# Reading an Antibody Interface on a Bacterial A/B Barrel Protein

The starting design is an antibody Fv that sits against a largely helical face of a bacterial stress-response A/B barrel domain-containing protein. Every structure and binding effect described here is a computational prediction, with no experimental measurement behind it.

Target: MITHIVMWRLKDENKEANKLEIKRLLEDLKGKIEVLESIAVSFNDPQSDPKNFEVILHTTFKNLQDLDIYAKHPEHLKVVDFIKSVVTERVAIDY

Starting design: VH: QVQLVQSGAEVKKPGSSVKVSCKASGYTFSIYHIHWVRQAPGQGLEWMGEIVVRYSLTDYNQRFKGRVTITADESTSTAYMELSSLRSEDTAVYYCARGNYPLIGALDIWGQGTLVTVSS VL: DIVMTQTPLSLSVTPGQPASISCRSSQSLLDSYGYRSLHWYLQKPGQSPQLLIYEASNRASGVPDRFSGSGSGTDFTLKISRVEAEDVGVYYCMQLVQPPRTFGQGTKLEIK

The two are predicted to dock like this:
Amino acid sequence: MITHIVMWRLKDENKEANKLEIKRLLEDLKGKIEVLESIAVSFNDPQSDPKNFEVILHTTFKNLQDLDIYAKHPEHLKVVDFIKSVVTERVAIDY
Amino acid sequence: QVQLVQSGAEVKKPGSSVKVSCKASGYTFSIYHIHWVRQAPGQGLEWMGEIVVRYSLTDYNQRFKGRVTITADESTSTAYMELSSLRSEDTAVYYCARGNYPLIGALDIWGQGTLVTVSS
Amino acid sequence: DIVMTQTPLSLSVTPGQPASISCRSSQSLLDSYGYRSLHWYLQKPGQSPQLLIYEASNRASGVPDRFSGSGSGTDFTLKISRVEAEDVGVYYCMQLVQPPRTFGQGTKLEIK
Repeated sequence: MITHIVMWRLKDENKEANKLEIKRLLEDLKGKIEVLESIAVSFNDPQSDPKNFEVILHTTFKNLQDLDIYAKHPEHLKVVDFIKSVVTERVAIDY
Repeated sequence: QVQLVQSGAEVKKPGSSVKVSCKASGYTFSIYHIHWVRQAPGQGLEWMGEIVVRYSLTDYNQRFKGRVTITADESTSTAYMELSSLRSEDTAVYYCARGNYPLIGALDIWGQGTLVTVSS
Repeated sequence: DIVMTQTPLSLSVTPGQPASISCRSSQSLLDSYGYRSLHWYLQKPGQSPQLLIYEASNRASGVPDRFSGSGSGTDFTLKISRVEAEDVGVYYCMQLVQPPRTFGQGTKLEIK
């Protein structure tokens, strides 16, 4: 099993609306991408450190090959296009 | 057939505005970007701005200092670029182009260009 | 702003000979998803620009295989293995890593 975690910081413009749209778009990938076993998006707690990353994605796959299929999938690339237009920073880890 | 068709050439006086249209056909307009790029006579390409059509998210080259407005009308599959407070150095060919997300944002389809001449 | 510097600015080539165009950026063009956000365009005389190479090394649809792109980070190259008369025009590199999007100055290719 491969767990793929991504975190983002957002641009200031329309931040709260954009966080909700990121969650909607990413979670809608469930059932569109067969190799995607689980997906969930969560937000930094408003009472936590404001310097933390603001959005987290948690996904699981059978193996690294399936993660690569997800990464290059047209439906995922469409979501990436939106995310890149509204974020300032991205970090990721696979384990 | 995927294409972008722009409005015709315009001659403008300094201080006026111009609005160039860019009509898309043959693809789903809303899910791509439209960029605007200009080229002064004998010069290179200069990026003016872009719009993420579905979300009406715009980004502008600060060189234009708010003189540029980019809009899109999904119902007519048409993007617009309006440049205000025209000066003689704004004489150029203005292109629209589609940003293609599968091609990592590359501008894969270009309009035919619109010559805007600013003369006193 | 990311500055894009092309060399040479002008190139005169005998038909059938190779050509090479360099594009250097003031900072890395690797985006946060690991893509090289560098694209090449050709503007033939009297025409709109057309896409040649996307993501540094991928030929756009309909582009002959005599065109190839390479590079990473800040240094990129467009090569034409055997120049033909139809290759005449101005070649531009462009970055889409961050706004404002920027082009190189252009490289004019002529037939000797």

HC and LC mark the antibody's heavy and light chains, each numbered sequentially. Residues without a chain label belong to the target.

In CDR-H1, HC His33 hydrogen-bonds to Asp81, while HC Tyr101 in CDR-H3 lies along the same target helix. CDR-H2 sets HC Tyr55 and HC Leu57 against Phe82. In CDR-L1, LC Asp31 forms a salt bridge with Lys84, LC Ser32 meets Arg90, and LC Tyr33 reaches between helix and strands.

## Trial 1: HC Tyr101Asp

Problem: HC Tyr101 rests against Leu77, Lys78 and Asp81. What happens when aspartate replaces it?

Solution: Computed binding goes down, and the starting design remains the current lead. No reliable pose emerges, but aspartate probably covers less of the helix and brings negative charge near Asp81.

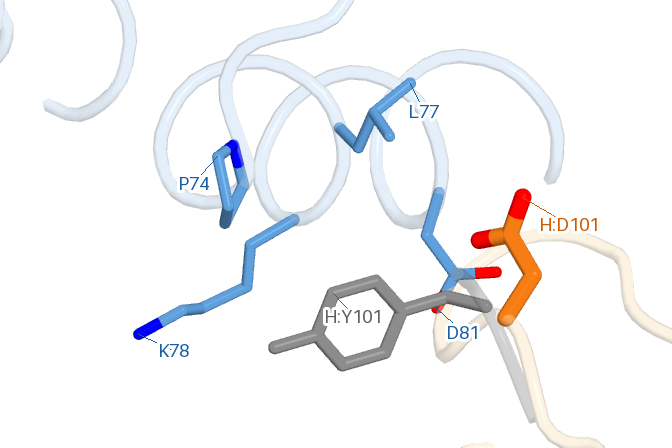
HC Tyr101Asp overlaid on the earlier pose near Leu77, Lys78 and Asp81, with the old side chain gray, the new one orange and target residues blue. The close-ups each come from a single predicted structure, whose polar contacts are dashed; the text follows the consensus of the predictions, so the two can differ.

## Trial 2: HC Tyr55Phe + LC Tyr35Asp

Problem: HC Tyr55 hydrogen-bonds to Glu21 and leans on Phe82, while LC Tyr35 in CDR-L1 grazes Ala71 and Leu77. How do phenylalanine and aspartate compare?

Solution: The pair underperforms in silico, and its placement is uncertain. Phenylalanine lacks the hydroxyl that bonds to Glu21, a plausible cost, though either mutation could be responsible.

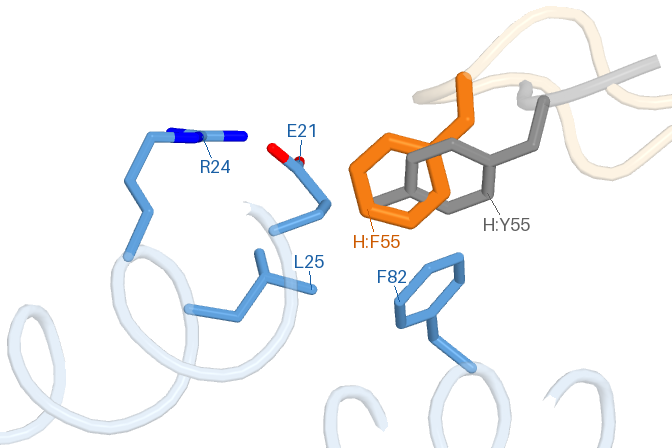
HC Tyr55Phe with Glu21, Arg24, Leu25 and Phe82.

## Trial 3: HC His33Asp + HC Tyr55Phe

Problem: HC His33 and HC Tyr55 hydrogen-bond to Asp81 and Glu21, respectively. What follows from changing both?

Solution: The combination is predicted to weaken binding. There is no dependable structure to inspect, but neither new side chain normally donates a hydrogen bond, and the aspartate may repel Asp81.

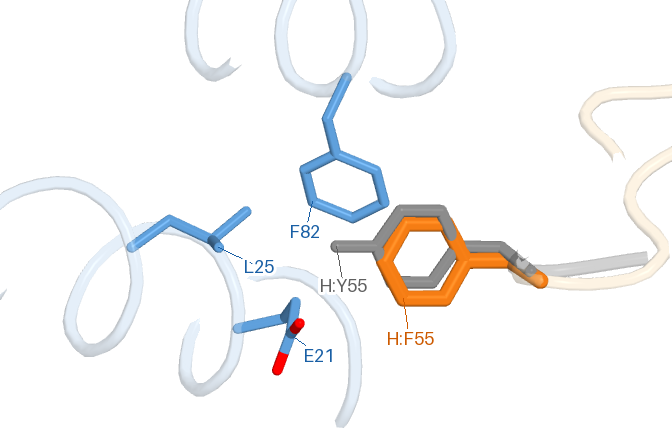
HC Tyr55Phe laid onto the earlier pose beside Glu21, Leu25 and Phe82.

## Trial 4: HC Tyr101Thr

Problem: How does small, neutral threonine fare where HC Tyr101 meets Leu77, Lys78 and Asp81?

Solution: This variant is expected to be a weaker binder, and its contacts are unresolved. Since threonine adds no charge, losing the broad ring is a likely explanation shared with the aspartate variant.

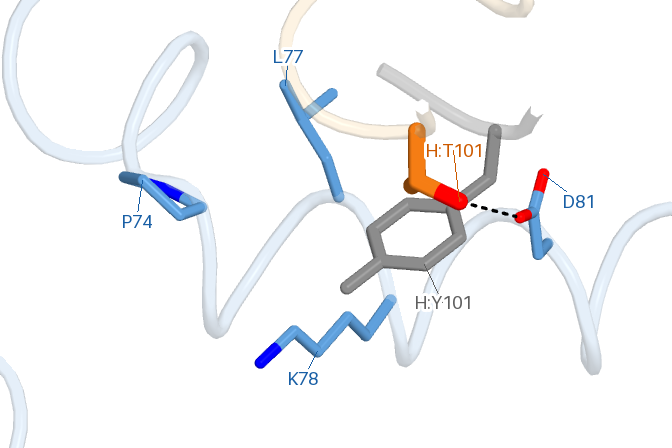
HC Tyr101Thr with Pro74, Leu77, Lys78 and Asp81.

## Trial 5: HC His33Tyr

Problem: HC His33 both touches and hydrogen-bonds to Asp81. What does a larger polar ring do here?

Solution: It lowers computed binding and leaves the pose unclear. Tyrosine can donate a hydrogen bond, but its long, rigid side chain may carry the hydroxyl past Asp81.

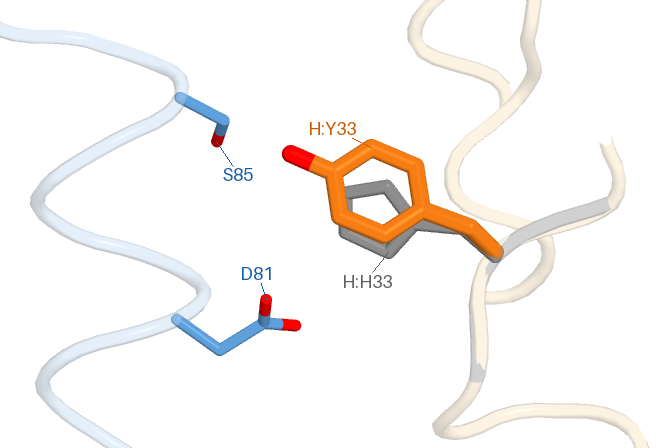
HC His33Tyr superimposed on the earlier pose near Asp81 and Ser85.

## Trial 6: HC His33Asn

Problem: Asparagine is a compact hydrogen-bond donor. How does it compare with HC His33 opposite Asp81?

Solution: It also underperforms in silico, with no trustworthy pose. A donor alone seems insufficient, so reach and orientation may matter too.

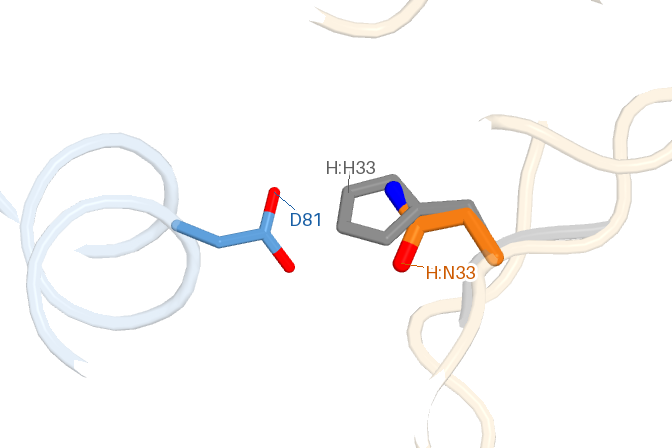
HC His33Asn laid onto the earlier pose beside Asp81.

## Trial 7: LC Ser32Leu

Problem: LC Ser32 sits against Arg90 and makes a backbone hydrogen bond to it. What does a larger, nonpolar leucine change?

Solution: Computed binding goes up sharply, and this variant becomes the current lead. Leucine brushes Val87, Thr88, Glu89 and Arg90. Elsewhere, HC Leu57 leaves Phe82 and HC Arg54 approaches the like-charged Arg24. Leucine may cover more of the strand, but these light contacts do not explain so large a gain.

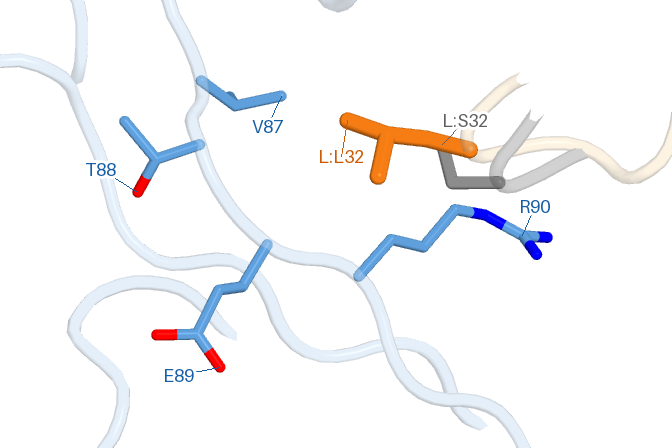
LC Ser32Leu alongside Val87, Thr88, Glu89 and Arg90.

## Trial 8: HC His33Lys + LC Tyr33Ile

Problem: HC His33 engages Asp81, while LC Tyr33 hydrogen-bonds to Trp8 and nestles among Val80, Lys84 and Arg90. How do lysine and isoleucine fare?

Solution: Together they are predicted to weaken binding greatly. The pose is unreliable, though branched isoleucine may fit poorly in space shaped for a flat ring. This trial cannot separate the two mutations.

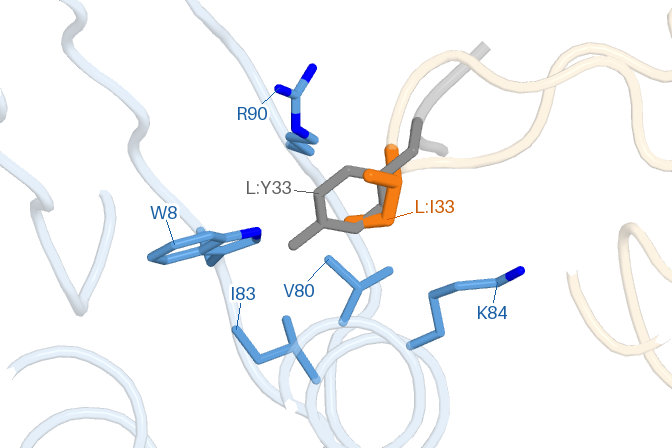
LC Tyr33Ile among Trp8, Val80, Ile83, Lys84 and Arg90.

## Trial 9: HC Pro102Leu

Problem: HC Pro102 in CDR-H3 only skims Leu77. What happens with leucine in its place?

Solution: The variant outperforms the current lead in silico and replaces it. HC Leu102 rests on Pro74, and LC Leu32 settles against Glu89 and Arg90. Leucine's longer reach probably adds hydrophobic contact, and removing proline may let the loop adjust.

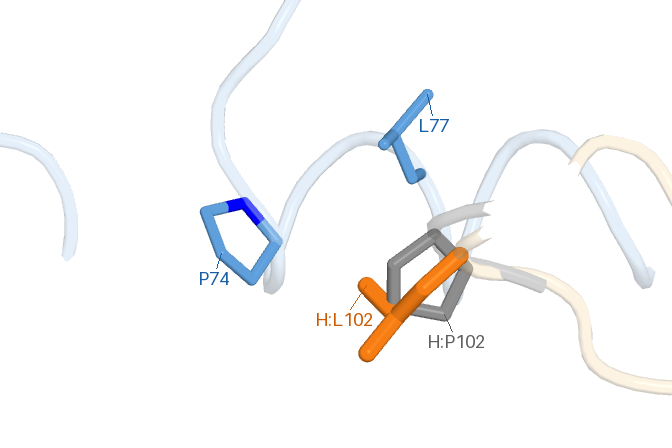
HC Pro102Leu near Pro74 and Leu77.

## Trial 10: HC Tyr55Asn + LC Tyr33Asn

Problem: HC Tyr55 contacts Glu21 and Phe82, and LC Tyr33 contacts Trp8, Val80, Lys84 and Arg90. What if both become asparagine?

Solution: Computed binding falls steeply. The hydrogen bonds to Glu21 and Trp8 disappear, and only glancing contacts remain at both positions. Asparagine appears too short to stand in for these rings, although each site's share of the loss is unknown.

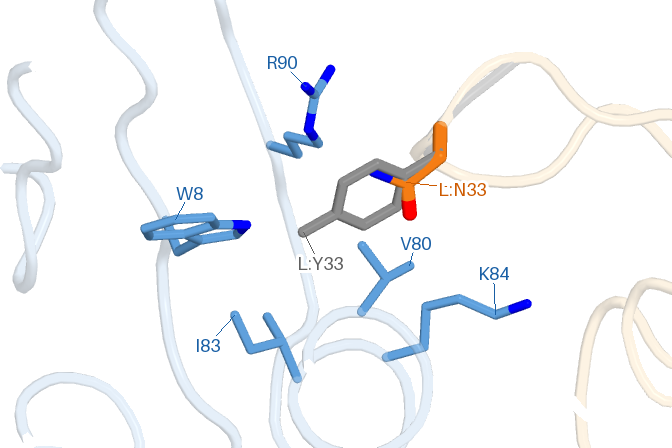
LC Tyr33Asn with Trp8, Val80, Lys84 and Arg90.

## Trial 11: HC His33Lys + LC Tyr33Phe

Problem: HC His33 hydrogen-bonds to Asp81, and LC Tyr33 to Trp8. What comes of pairing lysine with phenylalanine?

Solution: Predicted binding is about unchanged, so the current lead stays. HC Lys33 forms a salt bridge with Asp81 and a hydrogen bond to Ser85. LC Phe33 gives up the hydrogen bond but fits against Trp8, Val80, Ile83, Lys84 and Arg90, while LC Tyr35 bonds to the Ala71 backbone. The contrast with trial 8 suggests that the ring matters, though gains and losses may cancel here.

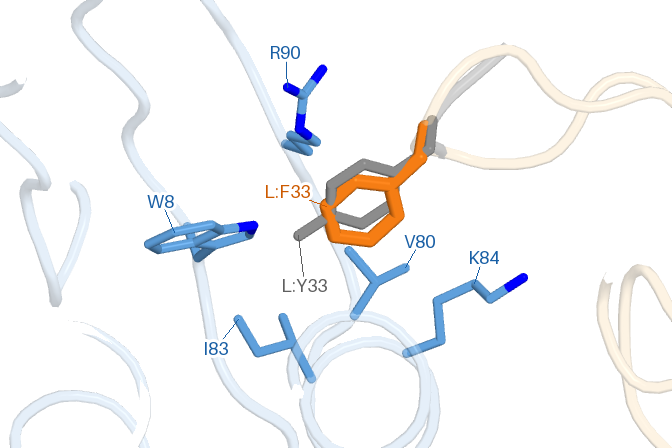
LC Tyr33Phe surrounded by Trp8, Val80, Ile83, Lys84 and Arg90.

## Trial 12: LC Tyr33His + LC Tyr35Leu

Problem: LC Tyr33 fills the space beside Trp8, while LC Tyr35 lightly meets Ala71 and Leu77. How do histidine and leucine compare?

Solution: A much weaker binder is expected, with no settled pose. The smaller, more polar histidine may suit the surroundings of Val80 poorly, but the leucine could also contribute.

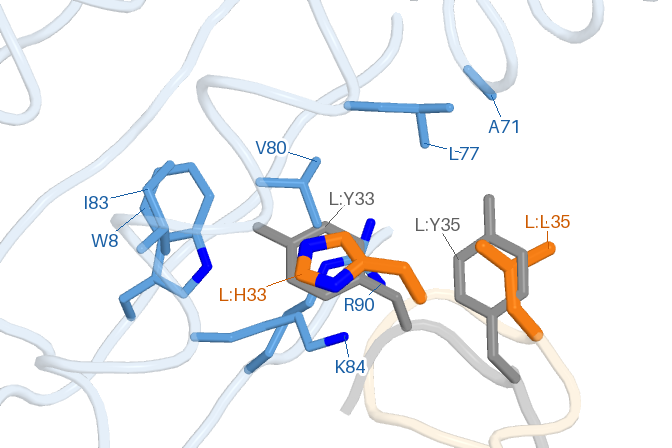
LC Tyr33His + LC Tyr35Leu near Trp8, Ala71, Leu77, Val80 and Lys84.

## Trial 13: HC Tyr101Arg

Problem: HC Tyr101 spans nonpolar Leu77, basic Lys78 and acidic Asp81. What does arginine do on this mixed surface?

Solution: It underperforms heavily in silico, and its contacts cannot be assigned. Repulsion from Lys78 is possible. With acidic, neutral and basic replacements all falling short, tyrosine's aromatic face looks like the important feature.

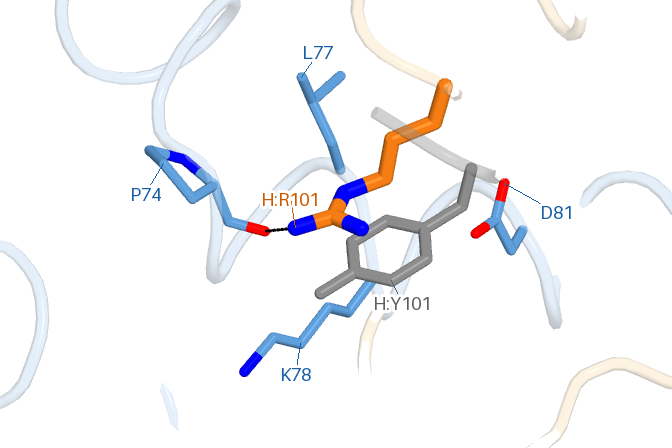
HC Tyr101Arg beside Pro74, Leu77, Lys78 and Asp81.

## Trial 14: LC Leu32Ser

Problem: LC Leu32 lies against Glu89 and Arg90. What does returning to serine do now that CDR-H3 has changed?

Solution: Computed binding goes down, so leucine stays. Serine touches Arg90 and restores the backbone hydrogen bond, but loses Glu89. This supports the idea that leucine's extra surface is useful along the strand.

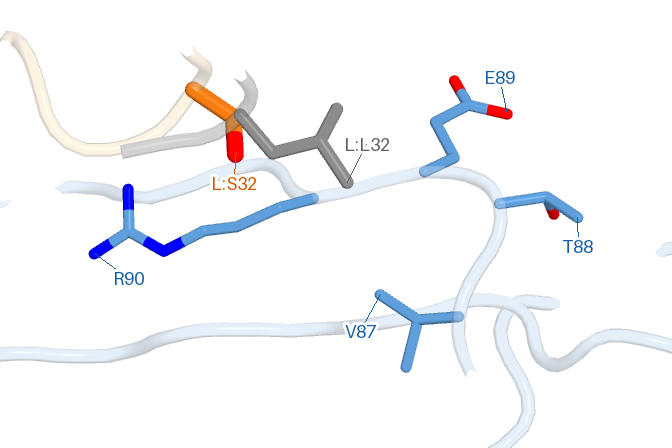
LC Leu32Ser with Val87, Thr88, Glu89 and Arg90.

## Trial 15: HC Ile104Asp

Problem: HC Ile104 in CDR-H3 makes only faint contact with Lys84. What does a negative charge do there?

Solution: Computed binding holds roughly level, and the mutation is not kept. Aspartate forms a salt bridge with Lys84, and HC Leu57 regains Phe82. The cost of stripping water from the charges may offset the bridge, and Lys84 already has a partner in LC Asp31.

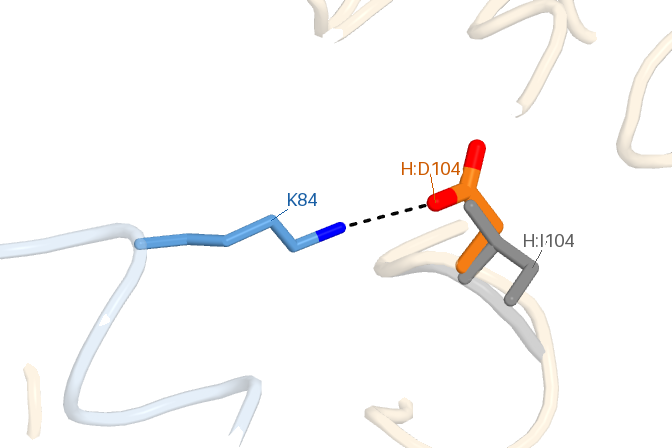
HC Ile104Asp next to Lys84.

## Trial 16: HC His33Tyr + LC Tyr33Trp

Problem: HC His33 bonds to Asp81, and LC Tyr33 to Trp8. What happens when both rings grow?

Solution: The pair is predicted to weaken binding. HC Tyr33 still touches Asp81, and LC Trp33 extends to Ile83 and Val87, but both hydrogen bonds are lost. HC His33Tyr already underperforms alone in trial 5, so tryptophan is not necessarily the cause.

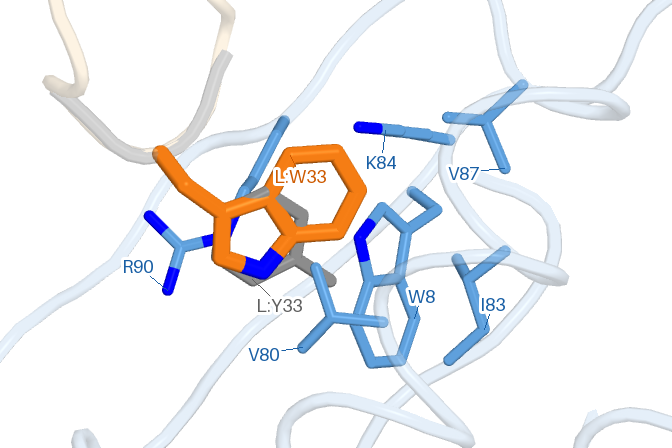
LC Tyr33Trp among Trp8, Val80, Ile83, Lys84, Val87 and Arg90.

## Trial 17: HC Tyr101Trp + LC Leu32Glu

Problem: HC Tyr101 covers Leu77, Lys78 and Asp81, while LC Leu32 covers Glu89 and Arg90. How do tryptophan and glutamate fare?

Solution: Computed binding drops far below that of the current lead. Tryptophan adds Pro74, HC Leu57 meets Phe82, and LC Tyr35 settles on Leu77. Glutamate makes a backbone hydrogen bond to Arg90 but leaves Glu89, and LC Tyr33 loses its bond to Trp8. Repulsion from Glu89 or a shift forced by the bulkier ring may outweigh the added contacts.

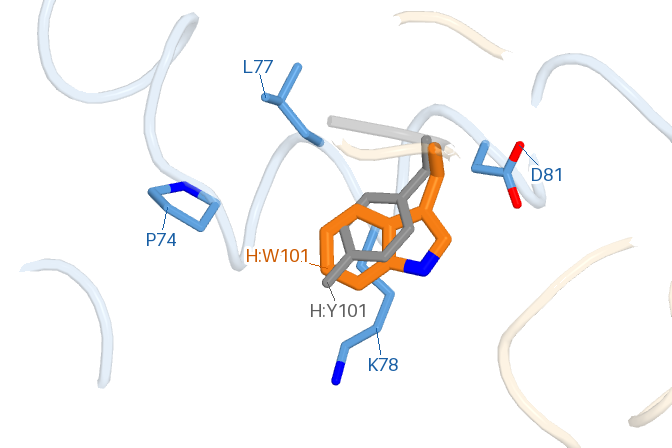
HC Tyr101Trp with Pro74, Leu77, Lys78 and Asp81.

## Trial 18: HC Val52Leu + HC Val53Pro

Problem: Neither of these CDR-H2 valines touches the target consistently. What do leucine and proline change?

Solution: The variant is expected to be a stronger binder and becomes the current lead. HC Leu52 just reaches Phe82, HC Pro53 makes no lasting contact, and HC His33 sits less snugly on Asp81 while keeping its hydrogen bond. These contacts do not explain the gain, which may reflect loop shape and could come from either mutation.

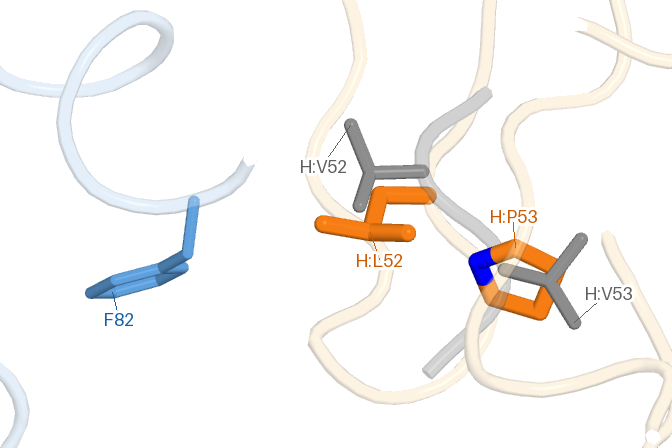
HC Val52Leu + HC Val53Pro near Phe82.

## The resulting design

The best design overall carries HC Val52Leu + HC Val53Pro + HC Pro102Leu + LC Ser32Leu and is predicted to bind far more strongly than the start.

Final design: VH: QVQLVQSGAEVKKPGSSVKVSCKASGYTFSIYHIHWVRQAPGQGLEWMGEILPRYSLTDYNQRFKGRVTITADESTSTAYMELSSLRSEDTAVYYCARGNYLLIGALDIWGQGTLVTVSS VL: DIVMTQTPLSLSVTPGQPASISCRSSQSLLDLYGYRSLHWYLQKPGQSPQLLIYEASNRASGVPDRFSGSGSGTDFTLKISRVEAEDVGVYYCMQLVQPPRTFGQGTKLEIK

Its confidently modelled interface keeps the original hydrogen bonds and salt bridge. HC Ile31 now rests on Lys78, and HC Leu57 lies against Ser85 and Val86.

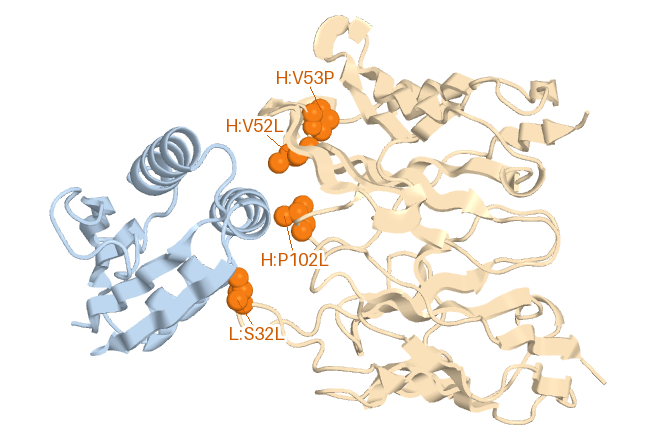
The whole final complex, with the target pale blue, the binder pale orange and side chains that differ from the start as orange spheres.

## What this target wants from a binder

The predictions favor aromatic rings on the helical face. HC Tyr101 has the clearest case, covering Leu77, Lys78 and Asp81. Paired mutations also support HC Tyr55 beside Glu21 and Phe82, and LC Tyr33 beside Trp8.

Asp81 appears to need a well-placed donor, supplied by HC His33. Lysine there is tolerated when paired with LC Phe33. LC Asp31 partners Lys84, and another acid at HC position 104 brings no clear computed gain.

Around this core, the predictions favor leucine at LC position 32 along the strand and at HC position 102 against Pro74, together with the HC Leu52 and HC Pro53 pair. They argue against shrinking the central tyrosines, placing acids beside Asp81, or enlarging rings at the expense of existing hydrogen bonds.